Side-chain recognition between a minibinder and an SRPBCC family protein

The starting design was a three-helix minibinder of 67 residues that lay against its target, an SRPBCC family protein, mainly through its first and third helices. All structures and binding effects described here were computed, and none was measured.

Target sequence: MAHVEKSIEVEKPVDQVYAQWTQFEDFPKFMGNVEEVRQLDDKHLEWKAKVAGTERRWKAEIVEQKPNQVIAWRATTGDKNQGKVEFQPIDGRTMVRLALDYDPPAGIAGEAGDKLVQATPRSVEEDLKRFKQFIEQRPAPTGKWSGEIQSGQVRK

Starting design: MFLLFLLIEAAVDVSEAKKLDEENPGNEEDRRMYEESRKSFNSIVDNGLDSEELLDLGIAIRKYLFS

The predicted pose of the binder on its target:
């Protein structure tokens, strides 16, 4: 199980940062290898990525969501991964902290395992940078989801 | 991190297809699935990775799978 945590400071108020993150269907606008995200219901998402002619889909479940504070998810198909993004206001700006837990397939060891340890933090950091660049050049988003999800249960 | 997950998923597909091909020699479908998964994985490593760390990972996985 690999665990990575990275933070980035975004020059926007927490309500705008959180609102943009909950617009999951906007992710293709700043994640070039994500082709489409469909929000299937309040806590289920389907992601489609396409890289070098290879297309993959996976589903994820939001397992915790509190407005302006946290979004946590887990993959429901494919290899196990789970993540959490936390939002903390800092004088009109936002600290975004993203944590990822990834359980690589059995047998990834030796040199490949060493490279996985090196690549995982970089991949998280790059995604945070892309999000920062996108939101800081945009007006305030609309369509903010204001419900709560706790322990896998939607609470409105 | 989506590119990372895509690389790893492609690697798993190769690993699983390789195992089936080896366990069922002469099965044309298992051979075809292995060859297709290998092409897909190699295309990602050769054309789809956008950082040195991801490229190094992809190359290391390829060595592991095909050595």
């Amino acid at each position: 199980m690999a665990h990575v945590e990275k933070s980035i400071e975004v020059e926007k108020p927490v309500d705008q940062v959180y609102a943009q993150w909950t617009q999951f269907e906007d992710f293709p606008k700043f994640m070039g290898n994500v082709e489409e995200v469909r929000q299937l219901d309040d806590k289920h998402l389907e992601w489609k990525a396409k890289v070098a002619g290879t297309e993959r889909r996976w589903k994820a479940e939001i397992v915790e969501q509190k407005p302006n504070q946290v979004i946590a998810w887990r993959a429901t198909t494919g290899d196990k991964n789970q993540g959490k993004v936390e939002f903390q206001p800092i004088d009109g700006r936002t600290m975004v902290r993203l944590a990822l837990d990834y359980d690589p397939p059995a047998g990834i060891a030796g040199e490949a395992g060493d490279k996985l340890v090196q690549a995982t933090p970089r991949s998280v950091e790059e995604d945070l940078k892309r999000f920062k660049q996108f939101i800081e050049q945009r007006p305030a988003p609309t369509g903010k989801w204001s419900g709560e999800i706790q322990s896998g249960q939607v609470r409105k | 991190m989506f590119l990372l997950f895509l690389l790893i998923e492609a690697a798993v597909d190769v690993s699983e297809a390789k195992k089936l091909d080896e366990e069922n020699p002469g099965n044309e479908e298992d051979r075809r699935m292995y060859e297709e998964s290998r092409k897909s994985f190699n295309s990602i490593v050769d054309n789809g990775l956008d950082s040195e760390e991801l490229l190094d990972l992809g190359i290391a996985i390829r060595k592991y799978l095909f050595s």

The binder's Phe2 sat among the target's Met31, Val34, Trp47 and Trp58, while Met1 hydrogen-bonded to target Ser123 and Asp127. Farther along the first helix, Glu9 and Asp13 met target Arg56. The second helix ran past target Ala52 and Thr54, and the third laid Leu57 and Ala60 against the helical stretch from target Glu111 to Ala119. Each trial altered the best design so far, called the incumbent.

In trial 1, the model suggested that Ile8→Phe + Glu9→Lys did not affect recognition of the target. The ring at position 8 kept the contacts with target Tyr102 and Pro105 and reached Leu116 as well. Lysine removed an acid from beside target Asp79 but gave up a hydrogen bond to that residue's backbone. Gains and losses may have cancelled, and the starting design remained the incumbent.

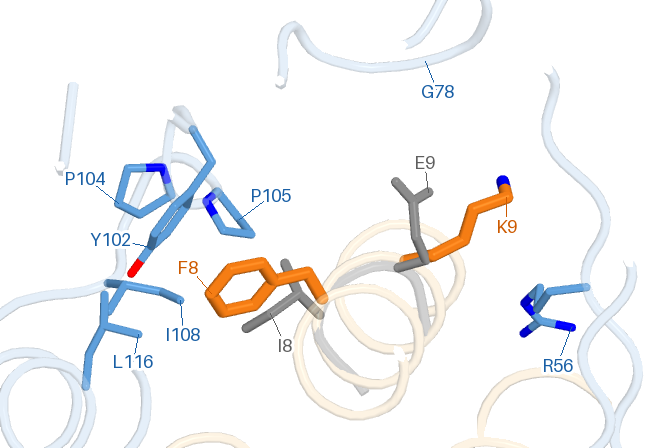
Ile8→Phe + Glu9→Lys near target Arg56, Tyr102, Pro105 and Leu116, with old side chains gray, new ones orange and target residues blue. In every panel, a dashed line is a polar contact in that particular model; the text follows the consensus of the predictions, so the two can differ.

Against the target, the Val12→Gln + Asp56→Gln + Tyr64→Val form of trial 2 was predicted to perform on a par with the incumbent. The binder's Gln12 extended to target Asp79, and Gln56 still rested on target Lys115. Valine at 64 lost the tyrosine's hydrogen bond to the backbone of target Gly107 and only grazed the surface. None of the substitutions was kept.

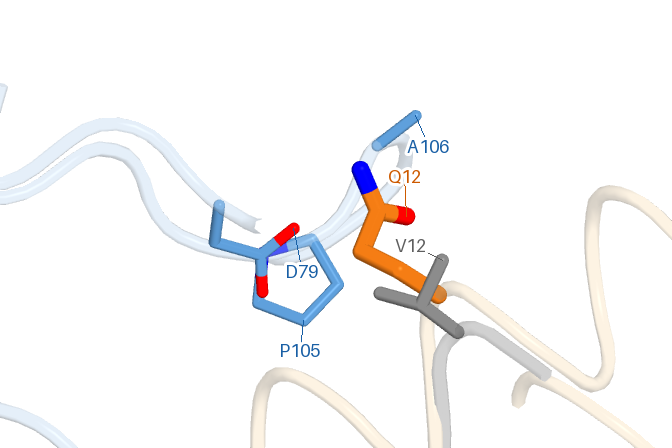
Val12→Gln beside target Asp79, Pro105 and Ala106.

Checked in silico, Phe5→Met + Ser43→Asp + Glu53→Pro looked like an even exchange in trial 3. Position 5 shifted from target Asn81, Leu100 and Tyr102 to Trp58, and position 43 lost its hydrogen bond to the backbone of target Ala52. Proline still lay against target Ala119 and Arg122, though without the glutamate's salt bridge to the arginine. Neither polar link appeared essential, and the incumbent stood.

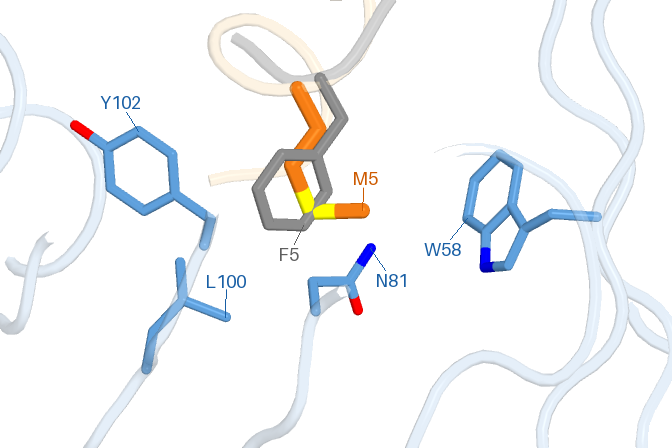
Phe5→Met among target Trp58, Asn81, Leu100 and Tyr102.

In trial 4, the predicted consequence of Val12→Lys + Ser43→Ala was strengthened binding. Valine had touched only target Pro105. Lysine stretched along the target's loop from Asp103 to Pro105, hydrogen-bonded to the backbone of Asp103 and formed a salt bridge with target Asp79. Alanine gave up the serine's bond to target Ala52. Since glutamine at 12 had brought no evident gain, the positive charge plausibly mattered, although lysine was not tested alone. Both substitutions were carried forward.

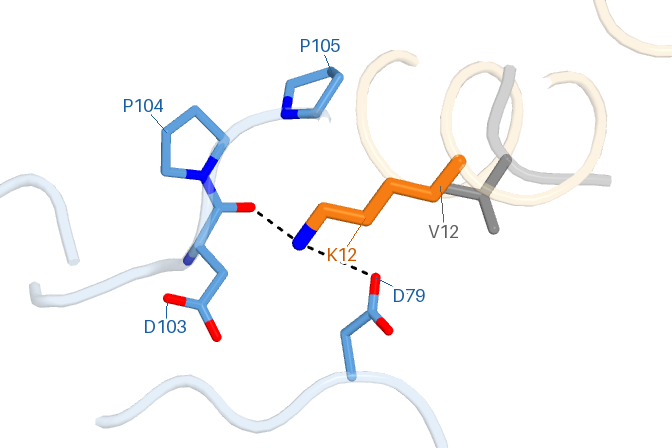
Val12→Lys with target Asp79, Asp103, Pro104 and Pro105.

The computed outcome of Leu4→His + Asp56→Glu, in trial 5, was a loss of binding. Leucine had rested on target Thr120 and Ser123; histidine also reached target Tyr102 and Leu116 and hydrogen-bonded to Thr120. The binder's Glu56 gained a salt bridge with target Lys115. These added contacts did not explain the decline, though burying a polar ring may have cost more in lost hydration than its hydrogen bond repaid. The pair was discarded.

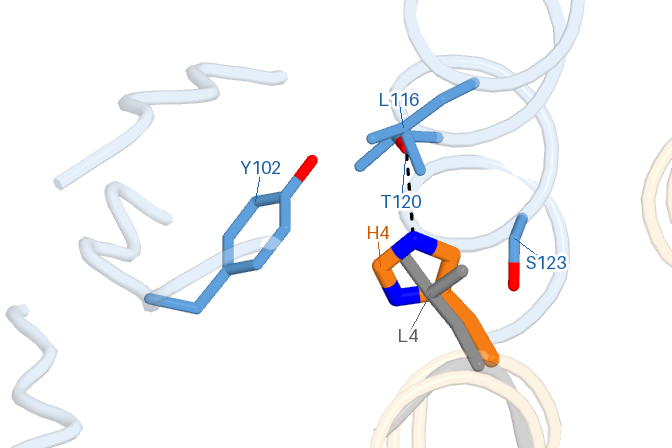
Leu4→His among target Tyr102, Leu116, Thr120 and Ser123.

After Leu57→Trp + Lys63→Arg, in trial 6, the binder was expected to hold the target far more loosely than the incumbent did. The variant could not be placed reliably, so its contacts were unknown. In the incumbent, Leu57 had fitted against target Lys115, Leu116 and Ala119, whereas Lys63 had only brushed target Glu111. An indole too bulky for the space between the helices was thus the likelier cause. The incumbent was retained.

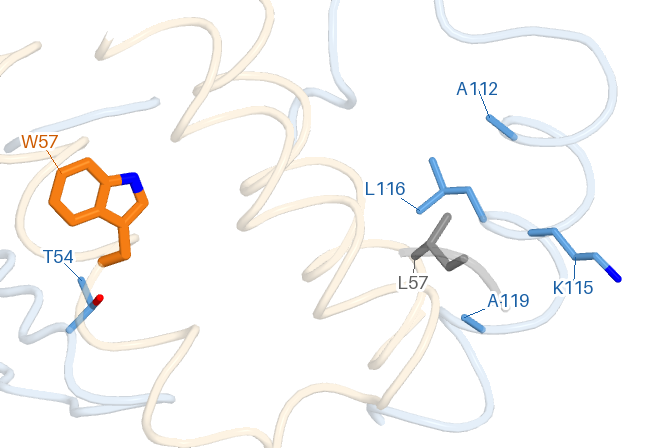
Leu57→Trp, laid onto the earlier design's pose, with target Ala112, Lys115, Leu116 and Ala119.

In trial 7, the model suggested that Phe5→Tyr + Leu6→Phe left recognition much as it was. Tyrosine withdrew from target Leu100 and Tyr102 and made only glancing contact with target Asn81. Phenylalanine at 6 covered target Ala49, Val51 and Arg56, as leucine had, and spread onto Lys50, Thr54 and Glu55. One position may have recovered what the other lost. Neither change was adopted.

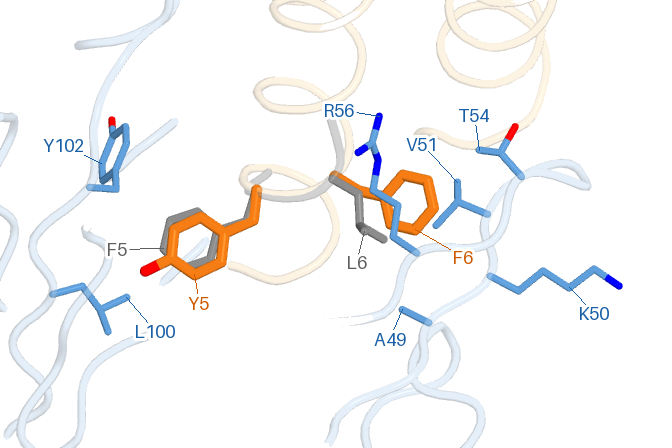
Phe5→Tyr + Leu6→Phe with target Ala49, Val51, Arg56, Leu100 and Tyr102.

The Glu16→Arg + Ile61→Leu form of trial 8 was predicted to perform better against the target than the incumbent. The glutamate had made no lasting contact, while arginine came just within reach of target Asp79. Leucine at 61 skimmed target Pro105 in addition to Ile108 and Ala112, and the binder's Ile8 gained contact with target Leu116. Reversing a charge near an acid and subtly repacking the helices could each have helped. Both substitutions entered the incumbent.

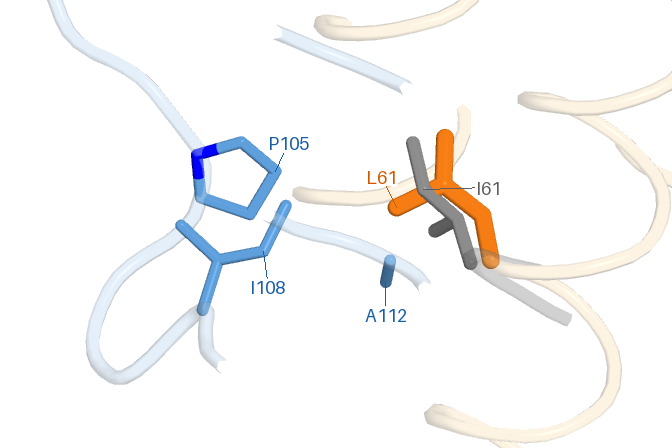
Ile61→Leu near target Pro105, Ile108 and Ala112.

Checked in silico, Met1→Leu + Phe2→Glu looked like a downgrade in trial 9. Leucine lost the methionine's contact with target Leu98, along with the hydrogen bonds to target Ser123. Glutamate stayed against target Val34 and Trp58 but let go of Met31 and Trp47. A carboxylate is poorly accommodated among such nonpolar side chains, which probably contributed, although the two effects were not separated. The incumbent stood.

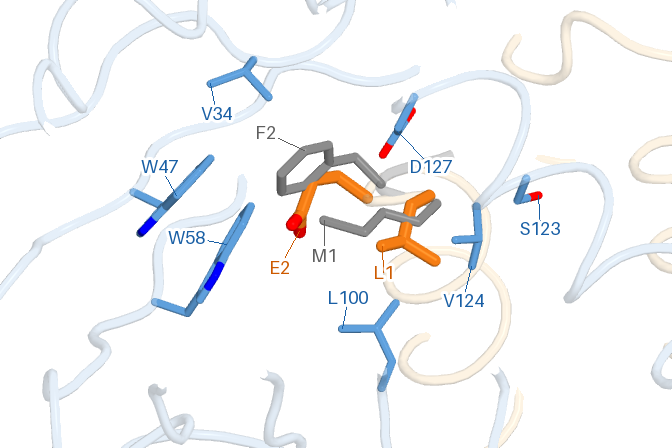
Met1→Leu + Phe2→Glu among target Val34, Trp47, Trp58, Leu100, Ser123 and Asp127.

In trial 10, the predicted consequence of Ala60→Ile + Tyr64→Ile was greatly weakened binding. Isoleucine at 60 added target Lys115 to the alanine's neighbors, target Glu111 and Ala112. Position 64 lost a hydrogen bond to the backbone of target Ala106 and scarcely met the surface. Because the similarly branched valine had been tolerated at 64, suspicion fell on position 60, where extra bulk may have wedged the helices apart. Both changes were dropped.

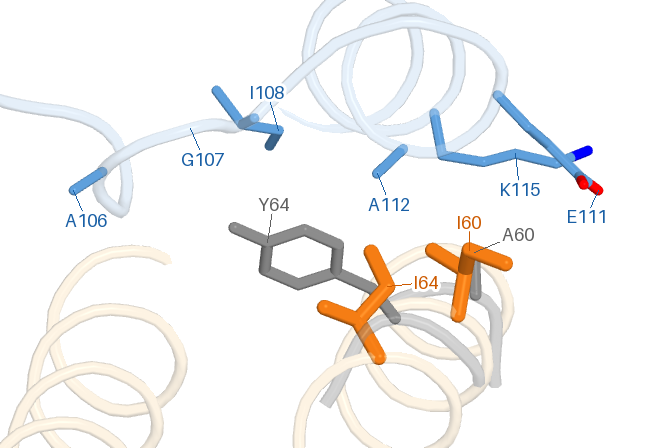
Ala60→Ile + Tyr64→Ile with target Ala106, Glu111, Ala112 and Lys115.

The computed outcome of Phe2→Leu + Leu54→Lys, in trial 11, was no real change in binding. Leucine at 2 kept target Val34 and Trp58, lost Met31 and Trp47 and picked up Asn33, while the binder's Lys54 formed a salt bridge with target Glu126. Glutamate at 2 had lost the same nonpolar neighbors in a variant that fared worse, hinting that hydrophobicity mattered more here than aromaticity. The incumbent was unchanged.

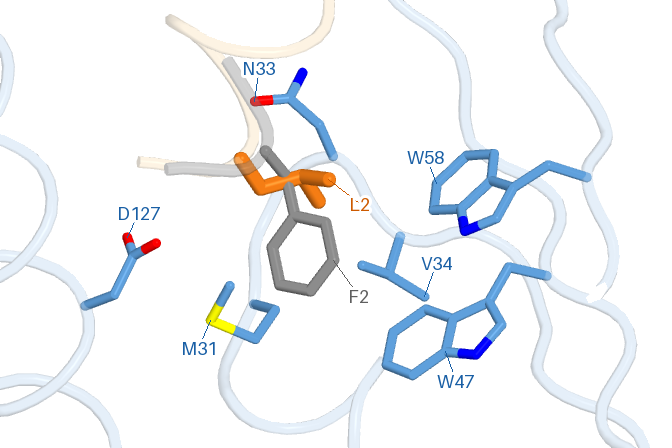
Phe2→Leu among target Met31, Asn33, Val34, Trp47 and Trp58.

After Asp13→Asn + Asp50→Met, in trial 12, the modelled binder held the target more loosely than the incumbent did. Position 13 lost its salt bridge with target Arg56, and position 50 its bridge with target Arg130. Backbone hydrogen bonds from the binder's first two residues to target Ser123 and Asp127 also went. The binder's Glu9 paired with target Arg56 instead, apparently without making up the deficit, and both aspartates were retained.

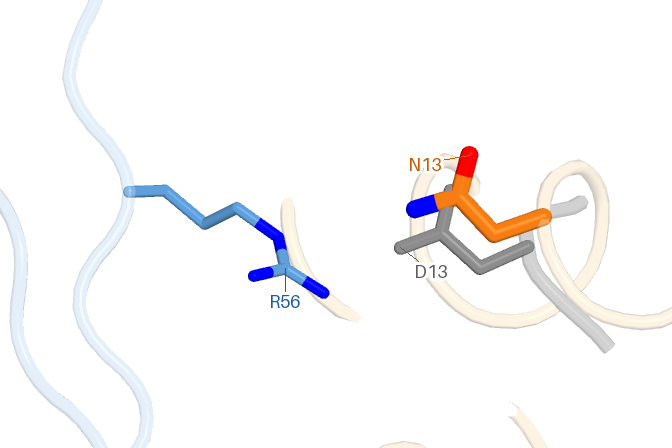
Asp13→Asn beside target Arg56.

In trial 13, the model suggested that Asp56→Gln + Leu57→Ser severely hindered recognition. Glutamine still touched target Lys115 but could not form the aspartate's salt bridge. Serine hydrogen-bonded to the backbone of that lysine while abandoning target Leu116 and Ala119. As the same glutamine had been tolerated in trial 2, the loss of the leucine's nonpolar packing was the more probable cause. The variant was set aside.

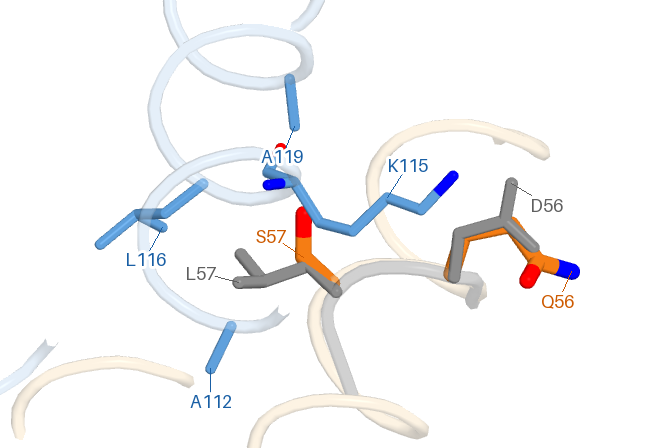
Asp56→Gln + Leu57→Ser with target Ala112, Lys115, Leu116 and Ala119.

The Glu9→Asp + Glu53→Leu form of trial 14 was predicted to perform about as well as the incumbent. The shorter acid at 9 formed a salt bridge with target Arg56 but remained close to the like charge of target Asp79. Leucine at 53 lay on target Ala119 and Arg122 without an ion pair, much as proline had, again implying that the charge there was dispensable. Neither substitution was kept.

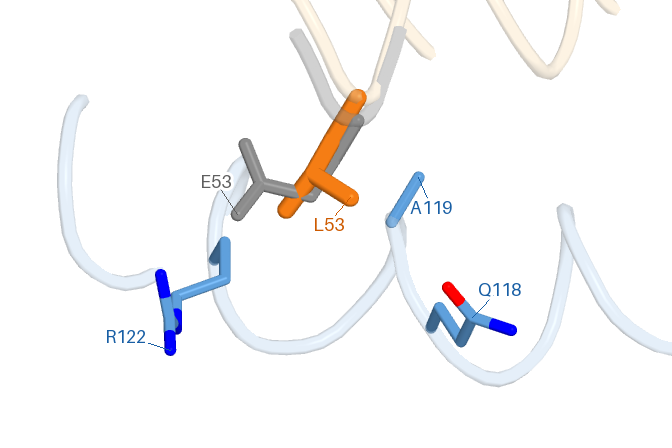
Glu53→Leu near target Gln118, Ala119 and Arg122.

Checked in silico, Glu9→Ser + Ser15→Gln looked like an upgrade in trial 15. Serine at 9 hydrogen-bonded to both Arg56 and Asp79 of the target; a hydroxyl, able to donate and accept, may suit these oppositely charged neighbors better than either charge did. Position 15, formerly without a stable partner, reached target Pro105 and Ala106 and bonded to the latter's backbone. The binder's Lys12 lost its salt bridge with target Asp79. The credit could not be divided, and both substitutions were carried forward.

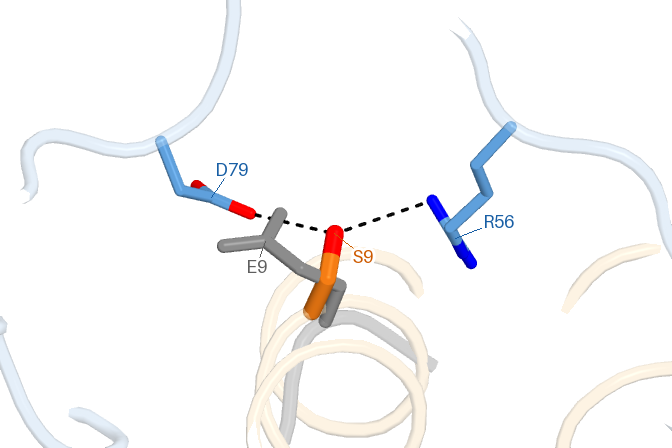
Glu9→Ser with target Arg56 and Asp79.

In trial 16, the predicted consequence of Phe5→Met + Glu53→Pro was preserved binding. The phenylalanine had by then rested on target Tyr102 alone, and methionine added target Asn81 and Leu100. Proline again kept the packing on target Ala119 and Arg122 while forfeiting the salt bridge. The result echoed trial 3 in a changed background, and the incumbent stood.

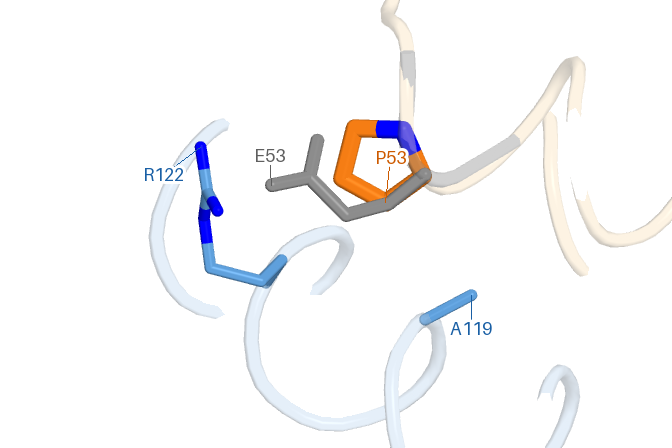
Glu53→Pro beside target Ala119 and Arg122.

The computed outcome of Asp13→Trp + Leu57→Ile, in trial 17, was a large loss of binding. Tryptophan replaced the salt bridge to target Arg56 with a faint contact, and the binder's Ser9 no longer packed against that arginine. Isoleucine touched the same target residues as leucine: Lys115, Leu116 and Ala119. The broken ion pair was the most visible damage, but a poorer fit of the β-branched isomer could not be excluded. Neither was adopted.

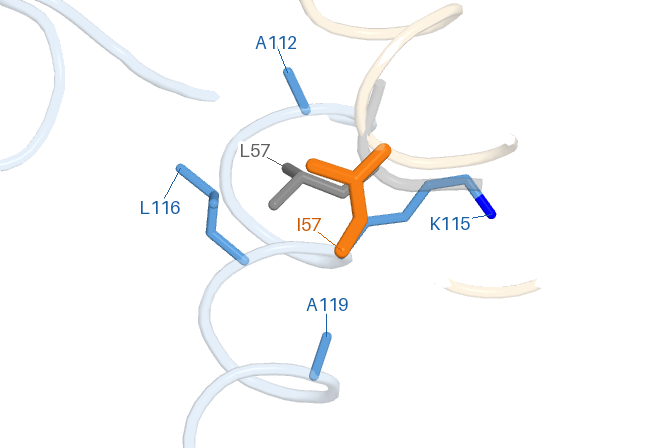
Leu57→Ile with target Ala112, Lys115, Leu116 and Ala119.

After Arg38→Lys + Glu53→Pro + Tyr64→Met, in trial 18, the binder was expected to hold the target more tightly than the incumbent did. Position 38 had no persistent target contact in either form, and proline at 53 behaved as in the earlier neutral trials. Methionine gave up the tyrosine's hydrogen bonds to the target backbone from Ala106 to Ile108 but stayed against target Ile108 and Ala112. A flexible nonpolar chain may have suited that patch, although the contacts offered no clear account of the gain. All three substitutions were kept.

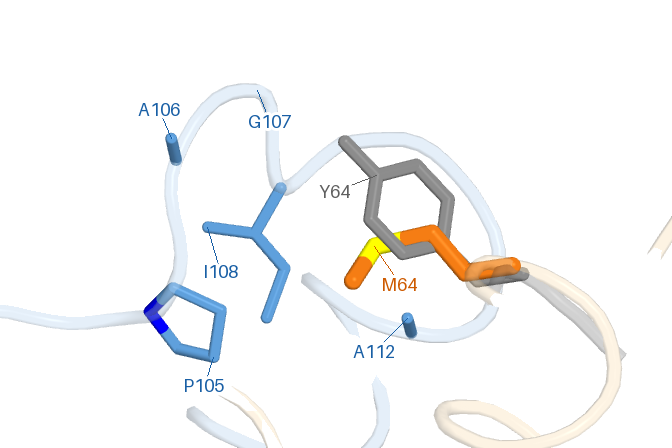
Tyr64→Met near target Ala106, Gly107, Ile108 and Ala112.

In trial 19, the model suggested that Leu4→Tyr + Leu61→Tyr greatly hindered recognition. Tyrosine at 4 extended beyond the leucine's partners to target Leu100 and Val124, and tyrosine at 61 pressed on target Pro105, Ile108 and Ala112, which leucine had only skimmed. The binder's Met1 lost target Val124, and its Met64 lost target Ala112. The large, partly polar rings may have displaced their neighbors, and as with histidine at 4, wider contact brought no benefit. The incumbent was retained.

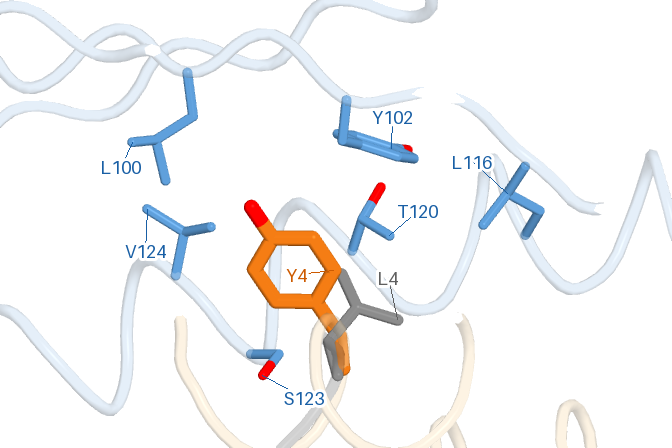
Leu4→Tyr among target Leu100, Tyr102, Thr120, Ser123 and Val124.

The best design overall was therefore that of trial 18, carrying Glu9→Ser + Val12→Lys + Ser15→Gln + Glu16→Arg + Arg38→Lys + Ser43→Ala + Glu53→Pro + Ile61→Leu + Tyr64→Met. It was predicted to bind far better than the starting design, and its interface was modelled with confidence.

Final design: MFLLFLLISAAKDVQRAKKLDEENPGNEEDRRMYEESKKSFNAIVDNGLDSEPLLDLGIALRKMLFS

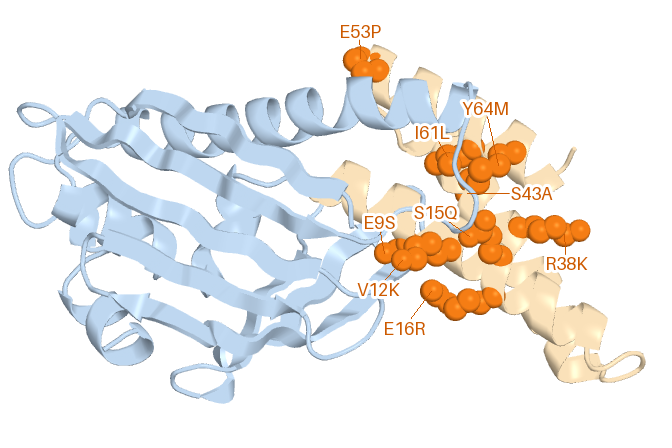
The whole final complex, with the target pale blue, the binder pale orange and side chains that differ from the start shown as orange spheres.

Because substitutions always came in groups, the preferences of single positions remained inferences. The predictions favored a nonpolar start to the binder: Met1 against target Leu98, Leu100 and Val124, phenylalanine or leucine at 2 beside target Val34 and Trp58, and leucine at 4. On the third helix they favored Leu57 against target Leu116 and Ala119, a small residue at 60, and leucine at 61 and methionine at 64 near target Ile108 and Ala112.

Around these nonpolar contacts, the predictions favored polar side chains matched to their neighbors. The binder's Asp13 and Asp50 paired with target Arg56 and Arg130, respectively. Near target Asp79 stood a neutral Ser9 and the basic Lys12 and Arg16, the last supplying the salt bridge in the final complex, while Lys12 and Gln15 bonded to the target backbone at Asp103 and Ala106. Binder positions 5 and 53 were permissive. The changes to avoid were an acid at 2, polar rings at 4, added bulk at 60 or 61, removal of the acids facing target Arg56 and Arg130, and any of the tested departures from leucine at 57.